Interviewer: The target is ribosomal silencing factor RsfS from Nitrospinota: MRESLSELQQLVVDAATEKKASNIILLDLRNRTDLTDYFLICSGNSKVQVQAIADNILEKTSGTPYDAVAQEGYQQGNWVILDLGDMIVHIFLQEVRTHFDLERLWGDVPVIAAMSE

The starting antibody Fv, numbered sequentially along each chain, is: VH: QVQLVQSGAEVKKPGASVKVSCKASGYTFKYYPIHWVRQAPGQGLEWMGYIEPELGNTNYHQNFKDRVTMTRDTSISTAYMELSRLRSDDTAVYYCARNRGWKLMDRQFEPWGQGTTVTVSS VL: DIVMSQSPSSLSASVGDRVTITCKSSQSLYLEGFDENFLAWYQQKPGKSPKLLIYWASNRASGVPDRFSGSGSGTDFTLTISSLQPEDFATYYCQQFYSGITFGQGTKLEIK

Structure prediction before any mutation:
């Protein structure tokens, strides 16, 4: 049974979708770690698009309880990581995602949602 | 300021196990994978594997896959490497080393721990 | 595993010399699209842990003197010390991280 997304999940998914992010996957980490609740993983087709996705997520979460606490990789635009506390967002340049077989890095973690483009 | 401090030297007999600890300080532990690299006397560097602290996911070199276990305790910012069924050619200095960045693909190591000498002799 | 071959295995040099150490990989370390070479250089003095000198083939790590430089692309890489100092006598290792992790066998740099 599909459940509706939480406020945080919907906010980030909508922000990523608005900038045409592809291959969005939302992972449930609550039974795997205490460090965060969710991973959101998505891709862009260029470094500029990856940066635009990151910018929009940061803009939509700014001034909310989900304000980003840290980030890495923005300047290179190859793999941007946003730590929102309850969620870690991974924004990949698609070639990087494909080359490193990065979906296997997270193991057998429950998928809440998956959205192909 | 960013430091990795390892547990002290160990002397073991063949067939035993050793568990080396690596305590991190001066940075946010959960963001950076920890690698383990060993160096036998007079030899070069041999990569053993890594653990990423957030999920506890590991990746082991094939030569060690059946004998090594890497774990971490995020509450005390500490990584562990346990090597079982020790043999005399496991005598080496064992280093932990931090991934330079958060990303698993950025596997260049800074800083390194001071090393833990493990001697395996009958 | 990607094989990393260093040359020379050892060399003797004097303070003030220019020193060149090469590293060759069995396959290209350049990822198109990402536009970087997955190669690093380390210095190790006797009894000490390795120290990162060069990351992404050509960038000096923090605190590394500008007499150290890295160059090359694809399969052929060079570490250059432009004017050797007494503290530079050590063993140097290259490392690939394109696929798995492999170190070169090391180059021991000794005082002449």
């Amino acid at each position: 049974m599909r459940e509706s997304l939480s406020e945080l999940q919907q906010l980030v998914v909508d922000a990523a979708t608005e900038k045409k992010a592809s291959n969005i996957i939302l992972l449930d980490l609550r039974n795997r770690t205490d460090l965060t609740d969710y991973f959101l993983i998505c891709s862009g087709n260029s470094k500029v698009q990856v940066q635009a996705i990151a910018d929009n997520i940061l803009e939509k979460t700014s001034g909310t309880p989900y304000d980003a606490v840290a980030q890495e990789g923005y300047q290179q635009g190859n793999w941007v990581i946003l730590d929102l506390g309850d969620m870690i967002v991974h924004i990949f340049l698609q070639e990087v995602r494909t080359h490193f077989d990065l979906e296997r890095l997270w193991g057998d973690v429950p998928v809440i949602a998956a959205m192909s483009e | 300021q960013v430091q990795l401090v390892q547990s002290g030297a160990e002397v073991k007999k063949p067939g035993a196990s050793v568990k080396v600890s690596c305590k991190a300080s001066g940075y946010t532990f959960k963001y950076y994978p920890i690698h383990w690299v060993r160096q036998a006397p007079g030899q070069g560097l041999e990569w053993m594997g890594y653990i990423e602290p957030e999920l506890g996911n590991t990746n082991y070199h094939q030569n060690f896959k059946d004998r090594v276990t890497m774990t971490r305790d995020t509450s005390i910012s500490t990584a562990y490497m346990e090597l079982s069924r020790l043999r005399s050619d496991d005598t080496a200095v064992y280093y932990c080393a931090r991934n330079r960045g958060w990303k698993l693909m950025d596997r260049q190591f800074e800083p390194w721990g001071q090393g833990t000498t493990v001697t395996v002799s009958s | 595993d990607i094989v990393m071959s260093q040359s020379p295995s050892s060399l003797s040099a004097s303070v003030g010399d220019r020193v060149t150490i090469t590293c060759k990989s069995s396959q290209s370390l350049y990822l198109e699209g990402f536009d970087e070479n997955f190669l690093a250089w380390y210095q190790q003095k006797p009894g000490k842990s390795p120290k990162l000198l060069i990351y992404w083939a050509s960038n000096r790590a923090s605190g590394v003197p500008d007499r150290f430089s890295g160059s090359g692309s694809g399969t052929d890489f060079t570490l250059t010390i432009s004017s050797l100092q007494p503290e530079d006598f050590a063993t140097y290792y290259c490392q690939q991280f394109y696929s798995g992790i492999t170190f070169g066998q090391g180059t021991k740099l000794e005082i002449k």

All structures and outcomes here come from computation, not from laboratory measurement.

What does heavy-chain E54I do? In CDR-H2, Glu54 lies against target Leu35 and Phe39 and forms a backbone hydrogen bond with Thr33.

Designer: Predicted affinity increases greatly, and this mutant becomes the template for further replacements. Isoleucine keeps those contacts, while heavy-chain Lys103 gains a hydrogen bond to the backbone of target Trp79. The nonpolar patch around Phe39 probably suits a hydrocarbon better than a partly buried carboxylate.

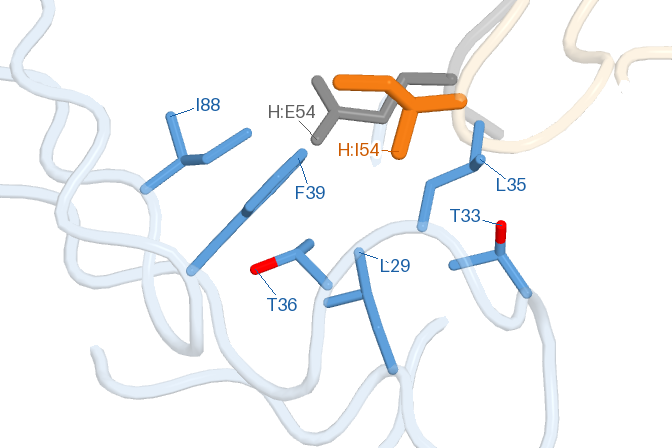
Heavy-chain E54I, with the old side chain gray, the new one orange and target residues, including Thr33, Leu35 and Phe39, blue. Only one of the repeated predictions is pictured each time, with dashes for its possible hydrogen bonds; the description keeps to bonds found in a majority of the models.

Interviewer: And heavy-chain Y31K? This CDR-H1 tyrosine touches target Ala70 and Asp83, hydrogen-bonding to the latter.

Designer: It underperforms badly in silico. The mutant cannot be placed reliably on the target, so its contacts are unknown. Presumably a charge complementary to Asp83 cannot make up for the lost ring.

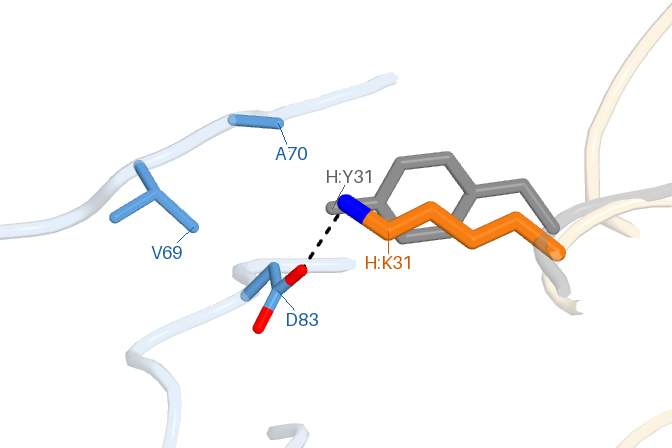
Heavy-chain Y31K beside target Val69, Ala70 and Asp83.

Interviewer: Heavy-chain Asn57, in CDR-H2, hydrogen-bonds to the backbone of target Leu105. How does N57W fare?

Designer: The modelled interface deteriorates. Tryptophan rests against target Leu105 and Trp106 but gives up that bond. Heavy-chain Lys103 also loses its bond to target Trp79, and heavy-chain Met105 its contact with target Val96. Added bulk seems a poor trade for a well-placed amide.

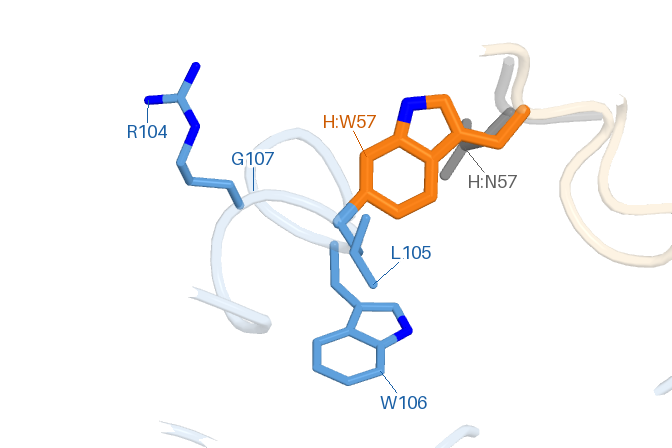
Heavy-chain N57W near target Leu105 and Trp106.

Interviewer: What about heavy-chain Y31R, replacing the tyrosine that meets target Ala70 and Asp83?

Designer: This is expected to be a weaker binder than the template. Arginine forms a salt bridge with Asp83 but loses the packing against both residues. Together with lysine's result, that suggests the ring's fit matters more than charge pairing.

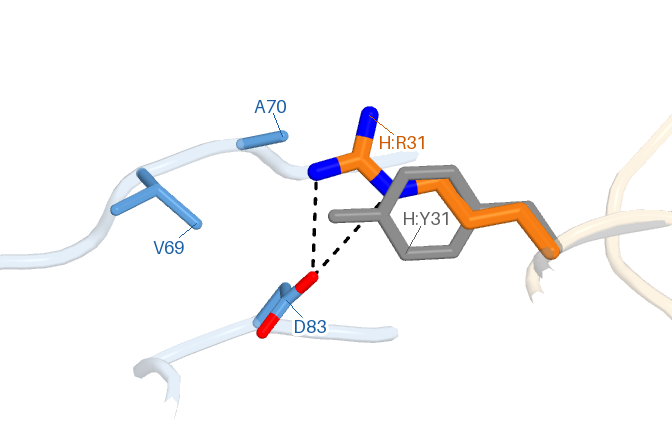
Heavy-chain Y31R with target Val69, Ala70 and Asp83.

Interviewer: In CDR-H3, heavy-chain Trp102 covers target Ala70, Gln71, Glu72 and Ile81, with a backbone hydrogen bond to Glu72. What happens with W102N?

Designer: Predicted affinity decreases sharply. No trustworthy binding arrangement emerges, so I can only infer that a small polar amide cannot stand in for the broad indole.

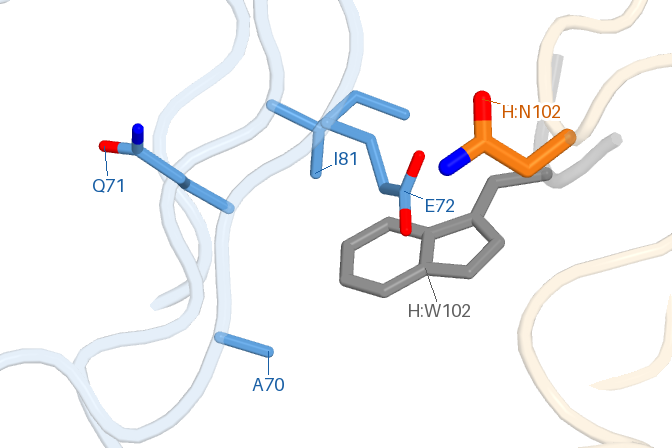
Heavy-chain W102N beside target Ala70, Gln71, Glu72 and Ile81.

Interviewer: Its neighbor, heavy-chain Lys103, touches target Trp79 and Ile81 and hydrogen-bonds to Asn78 and the Trp79 backbone. What does K103A do?

Designer: It outperforms the template in silico and is carried forward alongside E54I. Alanine retains only the Trp79 packing, but heavy-chain Leu104 now reaches that target residue too, and light-chain Phe34 gains a backbone hydrogen bond with target Lys47. Lysine's bonds may not repay the cost of confining a flexible, charged side chain beside nonpolar groups.

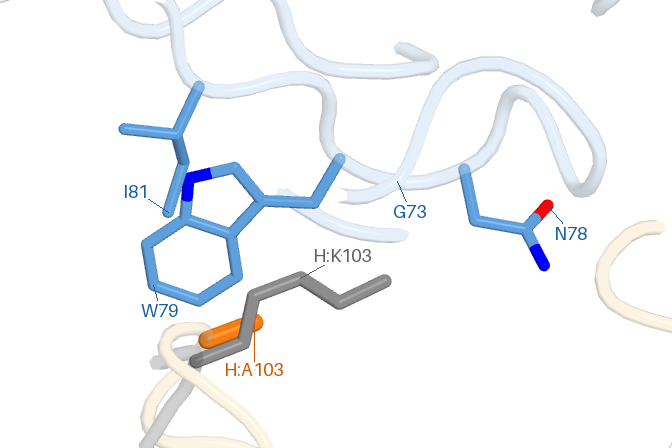
Heavy-chain K103A near target Asn78, Trp79 and Ile81.

Interviewer: Light-chain Leu31, in CDR-L1, now leans on target His99. How does L31I compare?

Designer: Predicted affinity is essentially unchanged, so leucine stays. Isoleucine touches target Phe100 as well as His99, without evident benefit. Either branched hydrocarbon appears adequate.

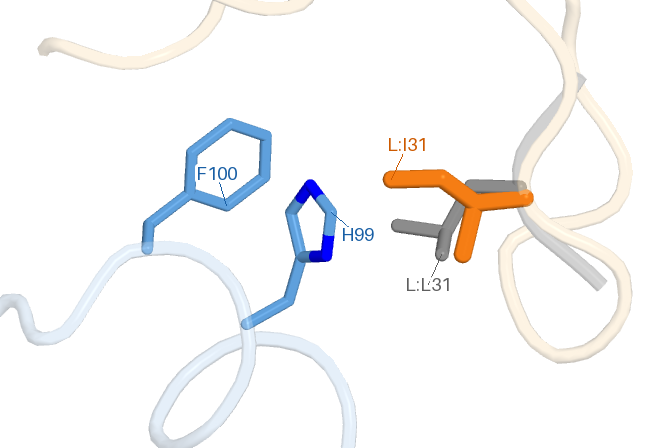
Light-chain L31I beside target His99 and Phe100.

Interviewer: And heavy-chain A103L, where alanine contacts target Trp79?

Designer: The mutant performs about equally in silico, and the template keeps alanine. Leucine reaches target Trp79 and Ile81. Elsewhere, light-chain Phe34 gains a backbone hydrogen bond with target Asn78, while heavy-chain Leu55 loses target Val109. Since leucine fits, lysine's drawback is probably charge or flexibility more than size.

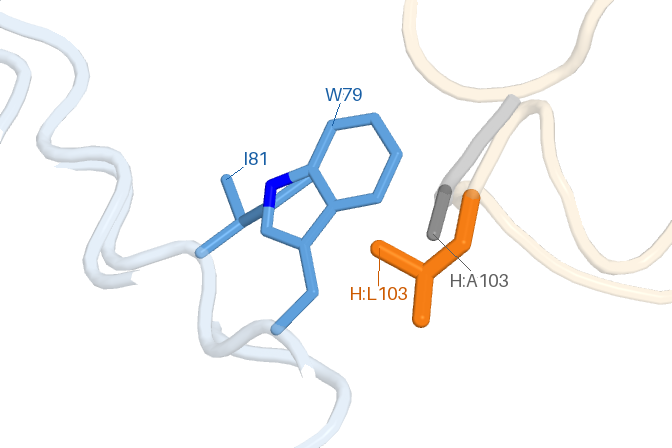
Heavy-chain A103L with target Trp79 and Ile81.

Interviewer: What does light-chain L31S do to the position facing target His99?

Designer: Predicted affinity decreases. Serine makes no lasting contact with the target, and the salt bridge between light-chain Asp35 and target Lys47 disappears. Given that isoleucine is tolerated, this position seems to need enough nonpolar bulk to reach the histidine.

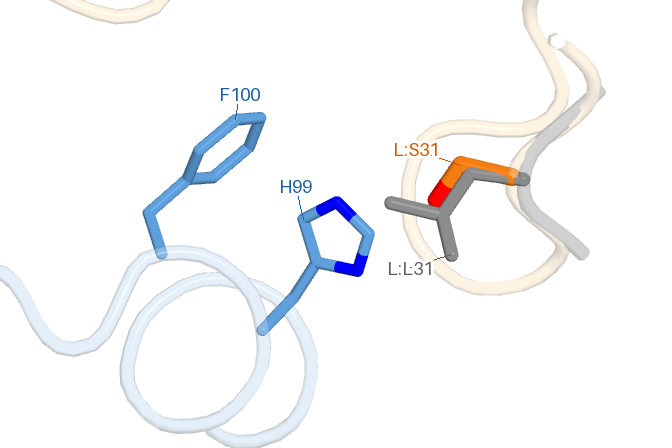
Light-chain L31S near target His99 and Phe100.

Interviewer: Light-chain Glu32, in the same loop, only grazes target Glu95. What comes of E32N?

Designer: The modelled interface holds steady, and the replacement is not kept. Asparagine is just as marginal a neighbor to Glu95. Removing a like charge could ease repulsion, but these residues probably interact too little for it to matter.

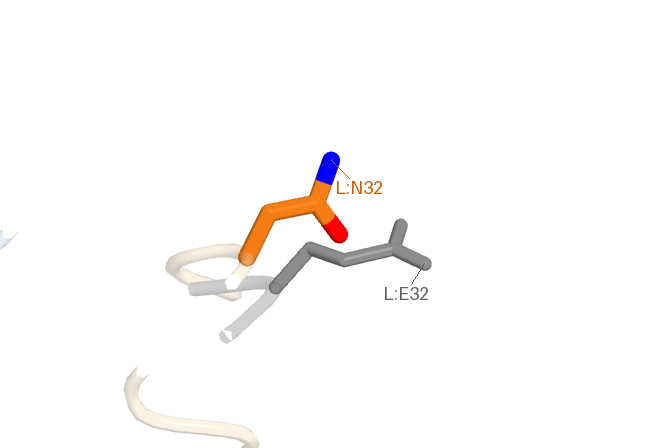
Light-chain E32N, with no target residue near enough to draw.

Interviewer: Also in CDR-L1, light-chain Phe34 sits against target Asn78 and Val96, with a backbone hydrogen bond to Lys47. What about F34V?

Designer: The modelled interface improves, and valine joins the template. It keeps the Lys47 bond and Asn78 contact but not Val96. Light-chain Leu31 now touches target Glu95, light-chain Gly33 forms a backbone hydrogen bond with that glutamate, and heavy-chain Arg107 meets target Phe100. The salt bridge from light-chain Asp35 to target Lys47 is lost. A smaller side chain may let the loop settle more favorably.

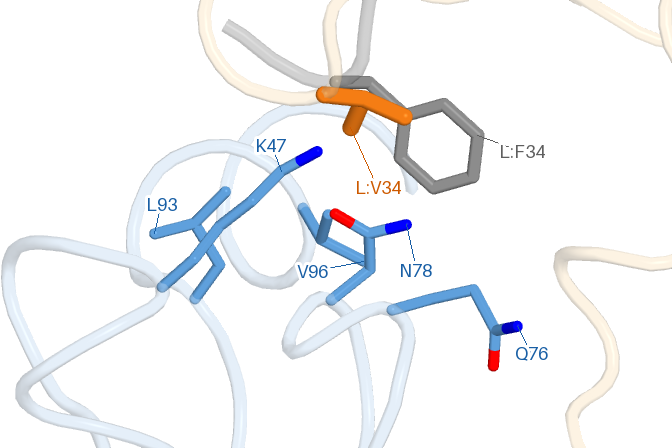
Light-chain F34V among target Lys47, Asn78 and Val96.

Interviewer: How does heavy-chain W102T fare? The tryptophan still spans target Ala70 through Glu72, plus Ile81.

Designer: The mutant is expected to be a much weaker binder. Threonine touches only Glu72 and lacks the backbone hydrogen bond. It is probably too short to cover this stretch of the target's strands.

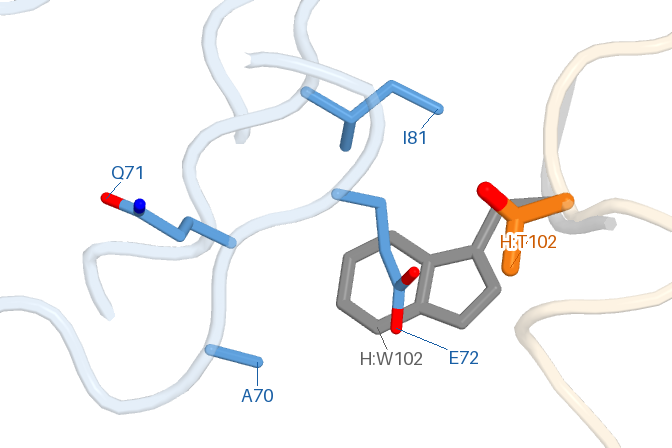
Heavy-chain W102T with target Ala70, Gln71, Glu72 and Ile81.

Interviewer: Heavy-chain Met105, in CDR-H3, nestles among target Asn78, Trp79, Val96 and Phe100. What does M105T change?

Designer: Predicted affinity stays about level, so methionine remains. Threonine keeps Trp79 and Phe100 and trades the others for target Leu102, while heavy-chain Arg107 loses its Phe100 contact. Reaching the aromatic residues may be this position's main job.

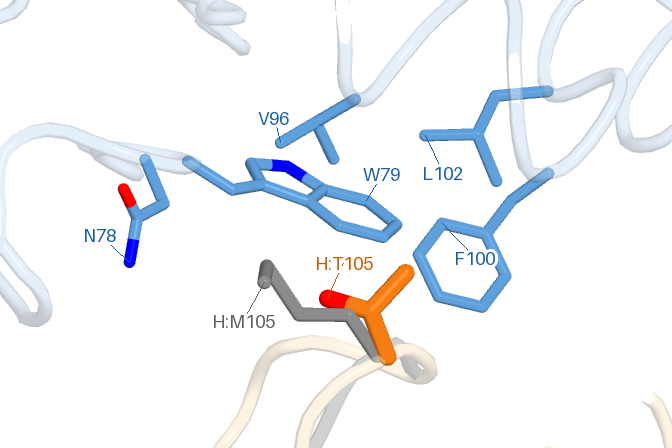
Heavy-chain M105T near target Trp79, Val96, Phe100 and Leu102.

Interviewer: And heavy-chain W102P, replacing the indole that lies over target Ala70, Gln71, Glu72 and Ile81?

Designer: It underperforms the template in silico. Proline retains contact with Glu72 and Ile81 but loses the rest, including the backbone hydrogen bond. Its nonpolar ring touching Ile81 may explain why the setback is milder than with asparagine or threonine.

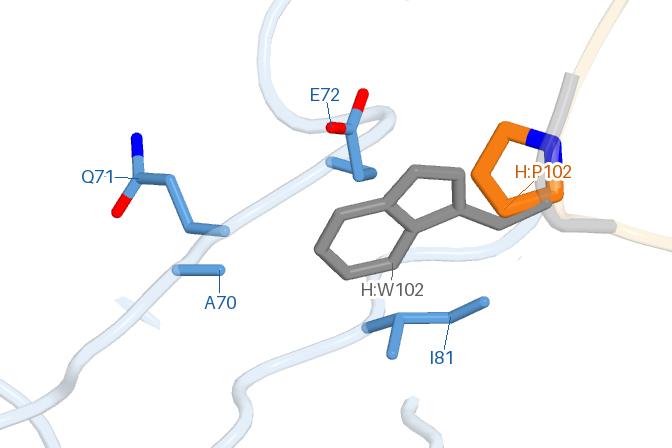
Heavy-chain W102P beside target Ala70, Gln71, Glu72 and Ile81.

Interviewer: Which design comes out best overall?

Designer: The one combining heavy-chain E54I and K103A with light-chain F34V. Its interface is confidently modelled, and it is expected to be a much stronger binder than the starting antibody. Its sequence is: VH: QVQLVQSGAEVKKPGASVKVSCKASGYTFKYYPIHWVRQAPGQGLEWMGYIEPILGNTNYHQNFKDRVTMTRDTSISTAYMELSRLRSDDTAVYYCARNRGWALMDRQFEPWGQGTTVTVSS VL: DIVMSQSPSSLSASVGDRVTITCKSSQSLYLEGVDENFLAWYQQKPGKSPKLLIYWASNRASGVPDRFSGSGSGTDFTLTISSLQPEDFATYYCQQFYSGITFGQGTKLEIK

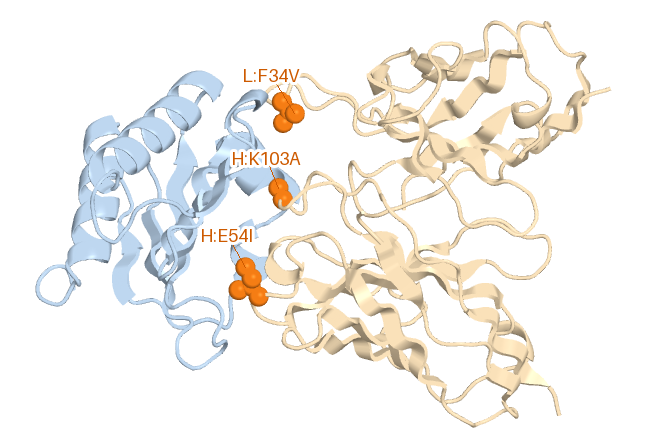
The whole final complex, with the target pale blue, the binder pale orange and the side chains that differ from the start as orange spheres.

Interviewer: So what does this target want from a binder?

Designer: The predictions favor aromatic side chains against the target's strands: heavy-chain Trp102 over Ala70 through Glu72 and Ile81, and heavy-chain Tyr31 at Ala70 and Asp83. They favor nonpolar residues at heavy-chain 54, beside target Phe39, and at heavy-chain 103, beside target Trp79, where alanine and leucine both serve. Heavy-chain 57 does better with a hydrogen-bonding asparagine than with tryptophan.

Around the target helix bearing His99 and Phe100, they favor leucine or isoleucine at light-chain 31 and accept methionine or threonine at heavy-chain 105. Nearby, at light-chain 34, compact valine is preferred to phenylalanine.

They argue against shrinking heavy-chain Trp102 or light-chain Leu31, and against the charged residues seen at heavy-chain 31, 54 and 103, even where these offer a salt bridge or extra hydrogen bonds.